Interviewer: The target is the sulfurtransferase complex subunit TusC, from an unclassified Gilvimarinus.

Target sequence: MSRILCVSRHAPYQTSHANDALDAVLAAGAFDQDIGLLLIDEGVWQLVTQQDAPYVGKKDLSKKLCALALYGIENIFVHEPSLQGRLLTRDSLCLDNVQLLTNKETRQLFDQYEQILSF

Starting nanobody, numbered sequentially along the chain: QVQLQESGGGLVQPGGSLRLSCAASGFTLKGRVAGWFRQAPGKEREFVAASRSNIGLTNYADSVKGRFTISTDNAKNTVYLQMNSLNSGDTAVYYCAADKYMNPISEEPSGYDYWGQGTQVTVSS

Structure prediction before any mutation:
């Protein structure tokens, strides 16, 4: 079973990259592949809950991300410095079970996966 | 109802080995930092090792690097500490600790929310 890490670094409303990363993660999970998702840079905004999001695509993506555990995808990583630089904390996120990583831990994460897909 | 239960401590000769176990109940270790601290008589509790088992990330105190190995069995919800080449400086009560959240690894006791009762390791001289 190949270990794949999907790196998602874009905000949910600027491009299709956030949706493409999510589609890749869900597809890999459907085929019993060992998959992880890393949210970094502007990608951390994908996990921010907003009650009255102004864009339909962002609201839809947030719901899919919050449901990832229901689809059996448990390795969700968030680059902690990316949150801190945006004045966000764990409490800002719609998911409780995300693994916050330092810069050092993020570098070590890349060594744990056989394939890295960047979005 | 959260509990960490250590076992495997005891008396051992210098150069010997012991394997400590810490069984977790009431929460799941997967994705969480879990580790070991120790406290010798008259000393402060000090960091030994910690890991995030589901992704193989580990940290060790300099004094135990190369001699101790932390590992986890997620199916048994148990973290282990294999201690080799033990010396008198390793004599202490060993405590299992776990972070309630999935925060980064910490070498400070304040980074951990759940604690076991401790198990005594004594290296005879």
């Amino acid at each position: 079973m190949s270990r794949i890490l999907c790196v998602s670094r874009h905000a949910p409303y600027q491009t299709s990259h956030a949706n493409d990363a999510l589609d890749a993660v869900l597809a890999a999970g459907a085929f019993d592949q060992d998959i992880g998702l890393l949210l970094i840079d502007e990608g951390v905004w994908q996990l921010v809950t907003q009650q009255d999001a102004p864009y339909v695509g962002k609201k839809d993506l947030s719901k899919k991300l919050c449901a990832l555990a229901l689809y059996g995808i448990e390795n969700i990583f968030v680059h902690e410095p990316s949150l801190q630089g945006r004045l966000l904390t764990r409490d800002s996120l719609c998911l409780d079970n995300v693994q916050l990583l330092t810069n050092k831990e993020t570098r070590q994460l890349f060594d744990q996966y056989e394939q890295i897909l960047s979005f | 109802q959260v509990q960490l239960q250590e076992s495997g401590g005891g008396l051992v000769q210098p150069g010997g080995s012991l394997r400590l176990s810490c069984a977790a109940s009431g929460f799941t270790l997967k994705g969480r930092v879990a580790g070991w601290f120790r406290q010798a008589p008259g000393k402060e509790r000090e960091f030994v090792a910690a890991s995030r088992s589901n992704i193989g990330l580990t940290n060790y105190a300099d004094s135990v690097k190369g001699r101790f190995t932390i590992s986890t069995d997620n199916a048994k919800n148990t973290v282990y500490l294999q201690m080799n080449s033990l010396n008198s400086g390793d004599t202490a009560v060993y405590y299992c600790a776990a972070d309630k959240y999935m925060n980064p690894i910490s070498e400070e006791p304040s980074g951990y929310d759940y604690w076991g009762q401790g198990t005594q390791v004594t290296v005879s001289s």

Designer: All structures and changes in binding here come from a computational model that scores predicted interfaces, not from measurement.

Interviewer: What happens in the first trial, with M102→Y + I105→M in the nanobody's CDR3?

Designer: The pair ranks better and becomes the parent sequence. Y102 keeps methionine's backbone hydrogen bonds to the target's R90 and L100 and still lies against N97 and Q99, though no longer V98. M105 retains a backbone hydrogen bond to the target's E105 and now also packs against it. Elsewhere, the binder's L57 reaches Q112, and its Y101 gains a backbone hydrogen bond to R90. The fit may be closer overall, but neither change can be credited alone.

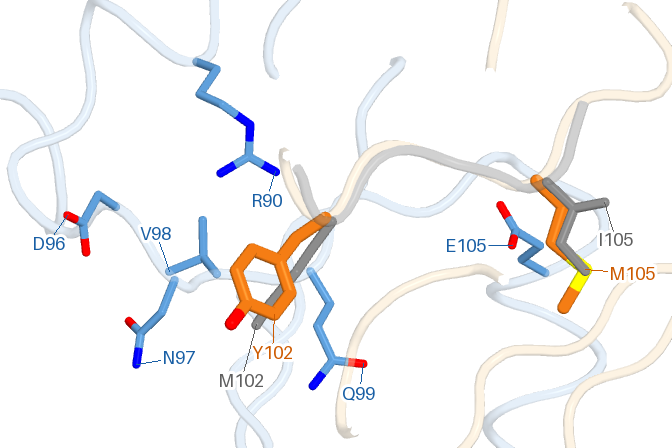
M102→Y + I105→M near target R90, N97, Q99 and E105, with old side chains gray, new ones orange and target residues blue. Dashes in these pictures mark polar contacts in a single prediction; the description keeps to bonds found in a majority of the models.

Interviewer: How about L57→M in CDR2, with Y102→L + P104→N in CDR3?

Designer: That ranks far worse, and the model cannot place the nanobody reliably. In the parent sequence, L57 rests on the target's helical Q108 and Q112, Y102 on N97 and Q99, and P104 on E80 and the stretch from L100 to T102. With no dependable new contacts to compare, the cause stays open.

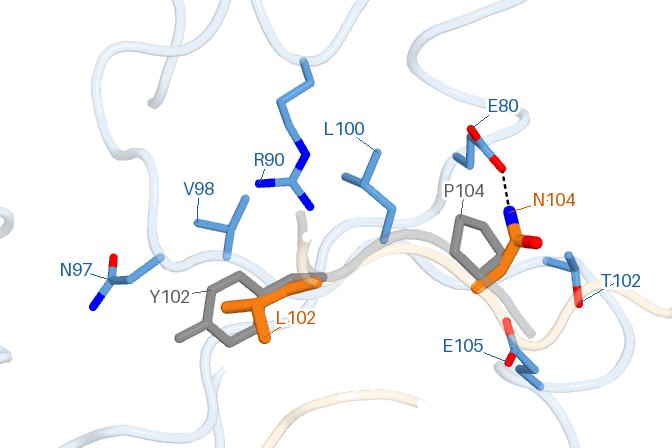
Y102→L + P104→N, shown with target E80, R90, N97, L100 and T102.

Interviewer: And lysine in both CDR1 and CDR3, G31→K + Y102→K?

Designer: It is inferior by the score. Glycine only grazes the target's Q99, whereas K31 packs against Q99 and E74, forming a salt bridge with E74 and a hydrogen bond to its backbone. K102 preserves the backbone bonds but loses N97. Giving up the aromatic ring may cost more than the new charge pair returns, although this trial doesn't separate them.

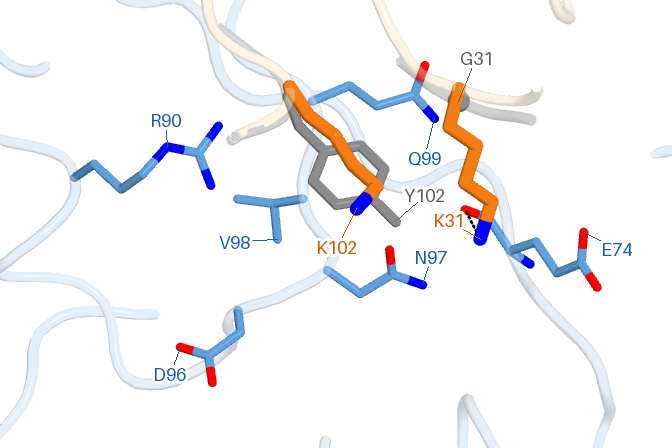
G31→K + Y102→K, shown with target E74, R90, N97 and Q99.

Interviewer: What about I55→M + L57→I in CDR2, plus P104→S?

Designer: This combination is expected to help, and all three changes carry forward. I55 touches only the target's F77, while the longer M55 also reaches Q112 and Y113. I57 trades contact with Q112 for E105 and L109 along the helix, keeping Q108. S104 stays against L100 and L101, drops T102, and offers E80 a hydrogen bond that proline cannot donate. The binder's R52 also settles against L101. Broader nonpolar packing and the added polar bond could both contribute.

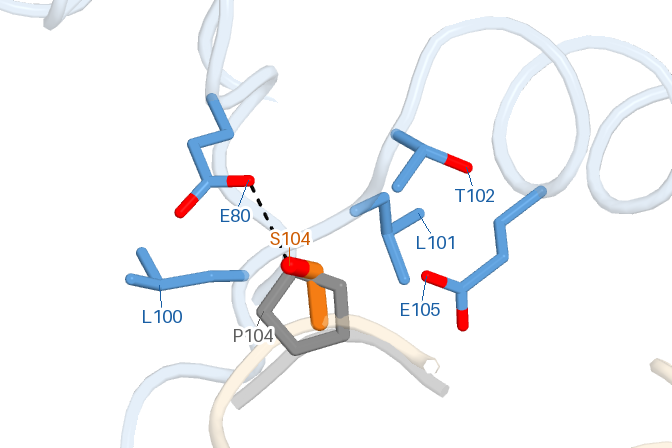
P104→S, shown with target E80, L100, L101, T102 and E105.

Interviewer: Where does R52→E + I57→N + Y101→T land?

Designer: Far below the parent sequence by the score, with no trustworthy binding arrangement. R52, in CDR2, normally forms a salt bridge with the target's E105 and a hydrogen bond to the L100 backbone. Glutamate there would face a like charge, which is a plausible problem. But asparagine also replaces the nonpolar I57 at the helix, and threonine replaces Y101, whose backbone bonds to R90, so I can't single one out.

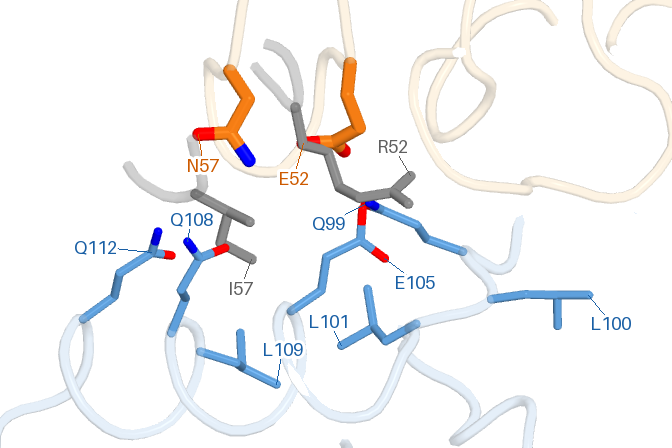
R52→E + I57→N, shown with target L100, E105, Q108 and L109.

Interviewer: What does Y102→F do by itself?

Designer: It ranks about the same, so tyrosine stays. Phenylalanine makes the same backbone bonds to the target's R90 and L100 and the same contacts with N97 and Q99. The tyrosine hydroxyl therefore seems to add little.

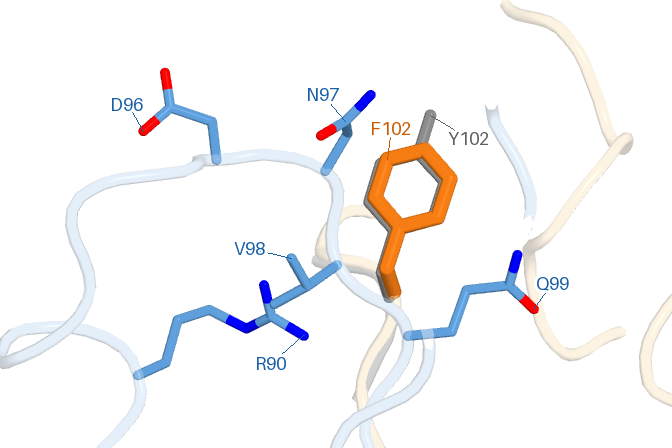
Y102→F, shown with target R90, N97, V98 and Q99.

Interviewer: And G56→S, in CDR2?

Designer: The score is essentially unchanged, and glycine is retained. Both residues hydrogen-bond to the target's Q112 through their backbone. The small serine side chain appears to fit without finding a partner of its own.

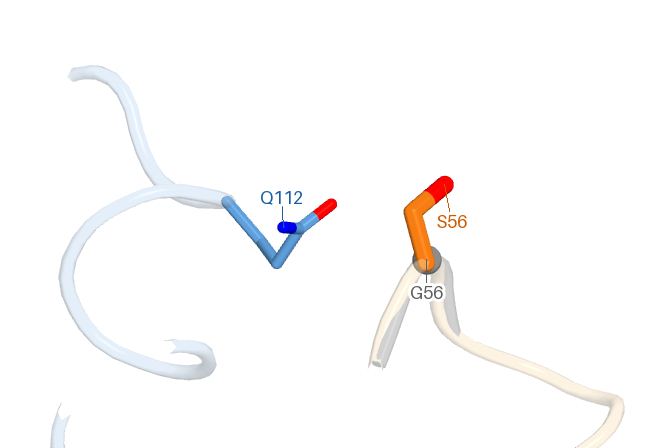
G56→S, shown with target Q112.

Interviewer: How does R52→Y + M55→H + S104→N fare?

Designer: It is far inferior by the score, and the predicted placement is too uncertain to read. Tyrosine cannot reproduce R52's salt bridge with the target's E105. Histidine puts a polar ring where flexible M55 lies on F77 and Y113, and asparagine is bulkier than the serine that bonds to E80. Any of these might be responsible.

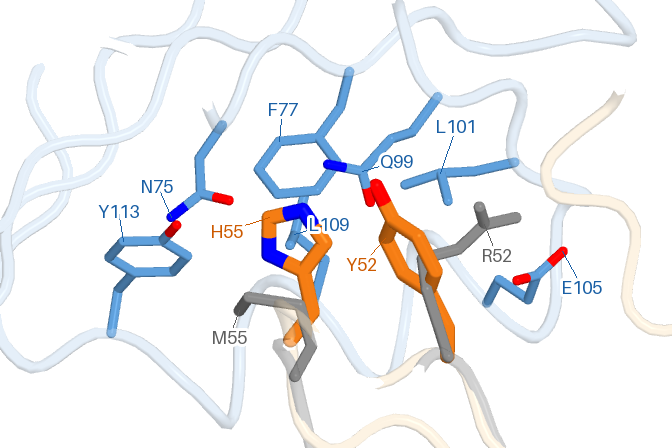
R52→Y + M55→H laid onto the parent sequence's pose, with target F77, L101, E105 and Y113.

Interviewer: What about G31→R alone?

Designer: It is superior by the score and joins the parent sequence. Where glycine hardly meets the target, arginine lies against Q99 and E74 and forms a salt bridge with E74. A long, positive side chain seems well suited to this acidic loop residue, which the binder's K30 also engages. Here the gain belongs to a single change.

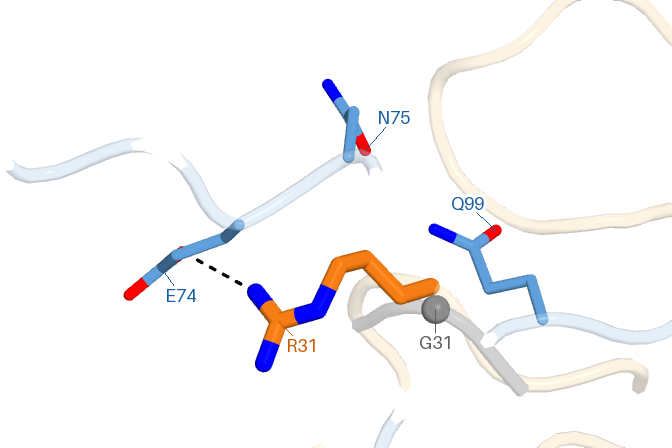
G31→R, shown with target E74, N75 and Q99.

Interviewer: Then K30→M in CDR1, together with Y102→S?

Designer: Those are expected to hurt a great deal. K30's salt bridge with the target's E74 disappears, and methionine finds no lasting contact. S102 keeps the backbone bonds and Q99 but no longer touches N97. The lost charge pair, the lost ring, or both could explain the drop.

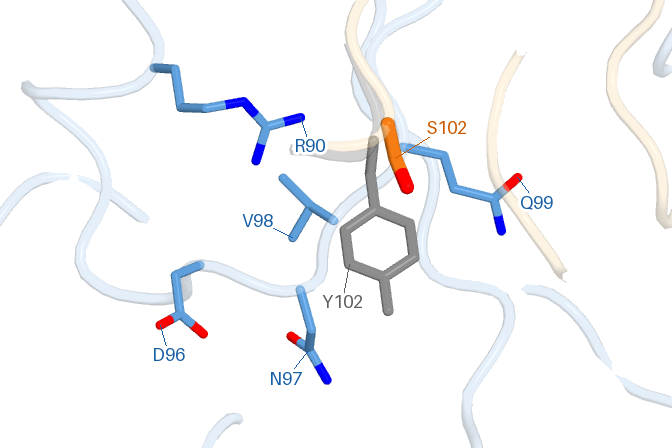
Y102→S, shown with target R90, N97, V98 and Q99.

Interviewer: What is the prediction for T58→D in CDR2 with N103→W in CDR3?

Designer: It ranks much worse. D58 keeps threonine's backbone hydrogen bond to the target's Q108. W103 presses against R90 and L100, but asparagine's hydrogen bond to R90 is gone. In addition, the binder's S104 loses a backbone bond to L100, and its M55 loses contact with Q112. The large ring may be displacing the loop, though the aspartate's added charge could matter too.

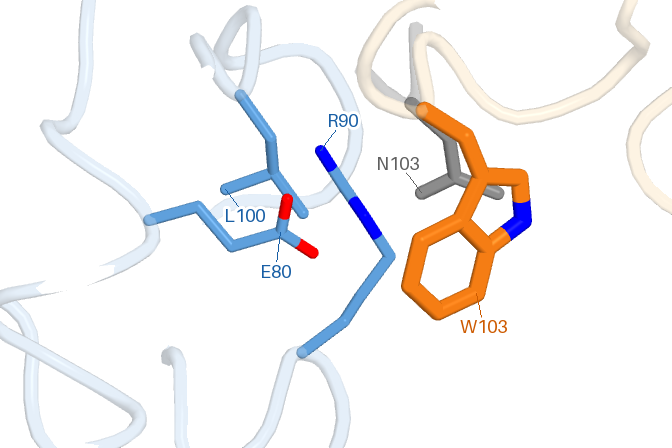
N103→W, shown with target E80, R90 and L100.

Interviewer: And R31→Y + N103→Q?

Designer: By the score, that is far inferior. Y31 still lies against the target's E74 and Q99, but makes a neutral hydrogen bond to E74 in place of the salt bridge. Q103 only brushes R90 and L100, without asparagine's hydrogen bond. Glutamine carries the same amide on a longer arm, so the geometry there may be exacting, but the two effects are mixed.

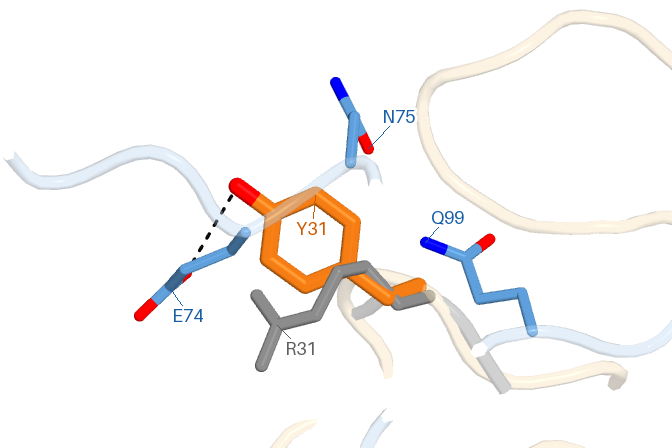
R31→Y, shown with target E74, N75 and Q99.

Interviewer: How do two isoleucines do, G56→I + Y102→I?

Designer: They rank far worse, and no convincing complex emerges. G56 sits at the fringe of the target's Q108 and Q112 and tolerates serine, but a branched side chain may crowd it. At 102, branching close to the backbone might disturb the bonds to R90 and L100. Both explanations are conjecture.

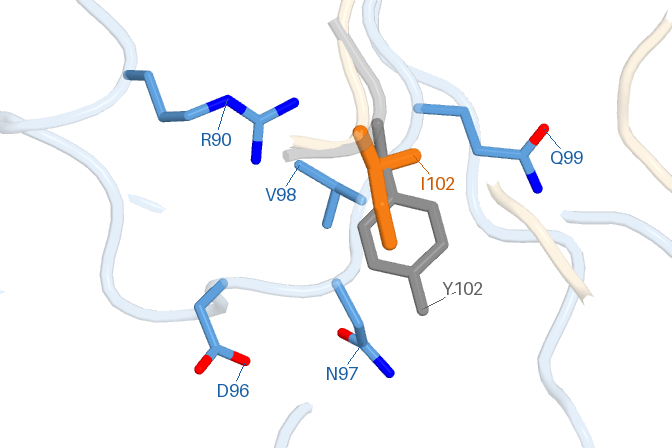
Y102→I, shown with target R90, N97, V98 and Q99.

Interviewer: What about M55→E + N103→S?

Designer: A large penalty is expected, and the model again has no firm placement. Glutamate would bring a charge to the aromatic surface of the target's F77 and Y113, which methionine covers. Serine may be too short to replace N103's hydrogen bond to R90. I can't say which matters more.

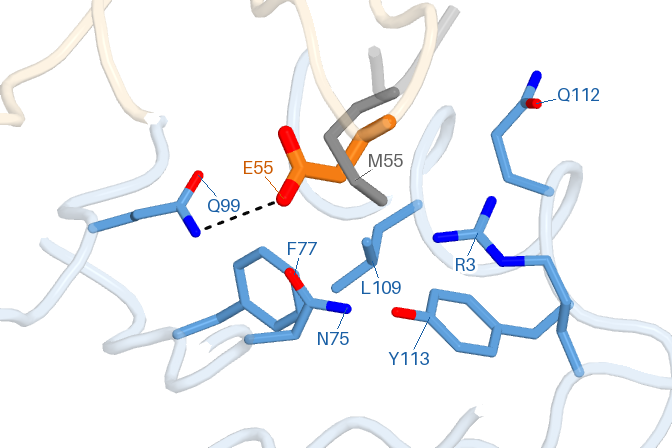
M55→E, shown with target F77, L109, Q112 and Y113.

Interviewer: And R31→K + Y102→L?

Designer: That pair ranks worse. K31 still touches the target's E74 and Q99, but here it bonds to the E74 backbone and lacks arginine's salt bridge. L102 keeps all of tyrosine's contacts and adds V98, so the contacts show no obvious fault at that position. The missing salt bridge is a possible cause, as is some advantage of a flat ring over leucine.

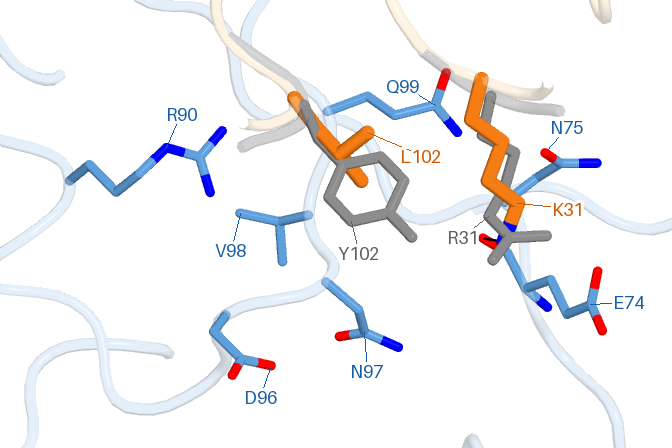
R31→K + Y102→L, shown with target E74, R90, N97, V98 and Q99.

Interviewer: What comes of R31→T + N103→H?

Designer: It is much inferior by the score, with no reliable model of the complex. Threonine is short and neutral, so it cannot supply R31's salt bridge to the target's E74. Histidine may not match N103's hydrogen bond to R90. Without new contacts to inspect, those remain inferences.

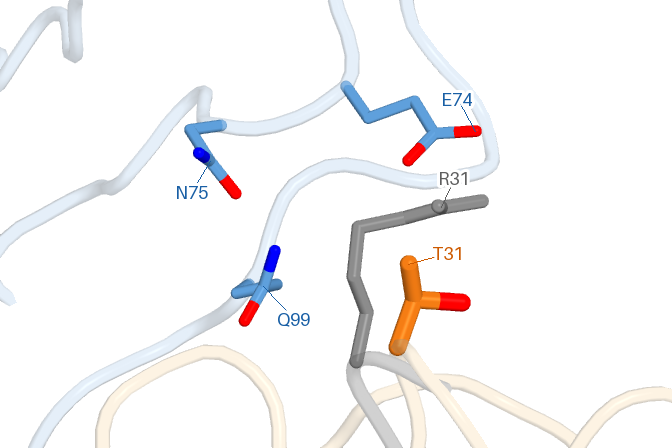
R31→T, shown with target E74, N75 and Q99.

Interviewer: Which design comes out best overall?

Designer: The one carrying G31→R + I55→M + L57→I + M102→Y + P104→S + I105→M. It ranks far better than the start, and its interface is predicted with confidence.

Final sequence: QVQLQESGGGLVQPGGSLRLSCAASGFTLKRRVAGWFRQAPGKEREFVAASRSNMGITNYADSVKGRFTISTDNAKNTVYLQMNSLNSGDTAVYYCAADKYYNSMSEEPSGYDYWGQGTQVTVSS

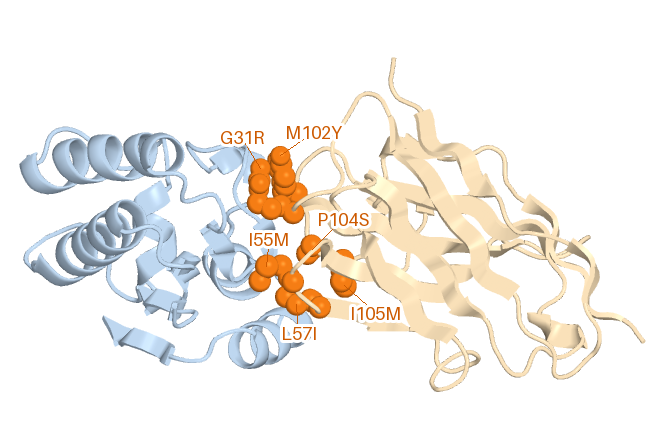
The whole final complex, with the target pale blue, the binder pale orange and side chains that differ from the start as orange spheres.

Interviewer: So what does this target want from a binder?

Designer: The predictions favor positive side chains facing its acidic residues: the binder's K30 and R31 at E74, and R52 at E105. Arginine at 31 has the clearest support, because it improves the score on its own.

They also favor a CDR3 whose backbone bonds to the target's R90, L100 and E105. On that loop, the preferred side chains are an aromatic ring at 102, either tyrosine or phenylalanine, asparagine at 103 for R90, serine at 104 for E80, and methionine at 105 against E105. In CDR2, nonpolar M55 covers F77 and Y113, I57 lies along the helix at Q108 and L109, and position 56 can be glycine or serine.

The predictions disfavor designs that remove those positive charges, replace N103, put polar or charged groups at 55 or 57, add bulk at 56, or give up the ring at 102. Each of those warnings rests on combined changes, so the individual costs are uncertain.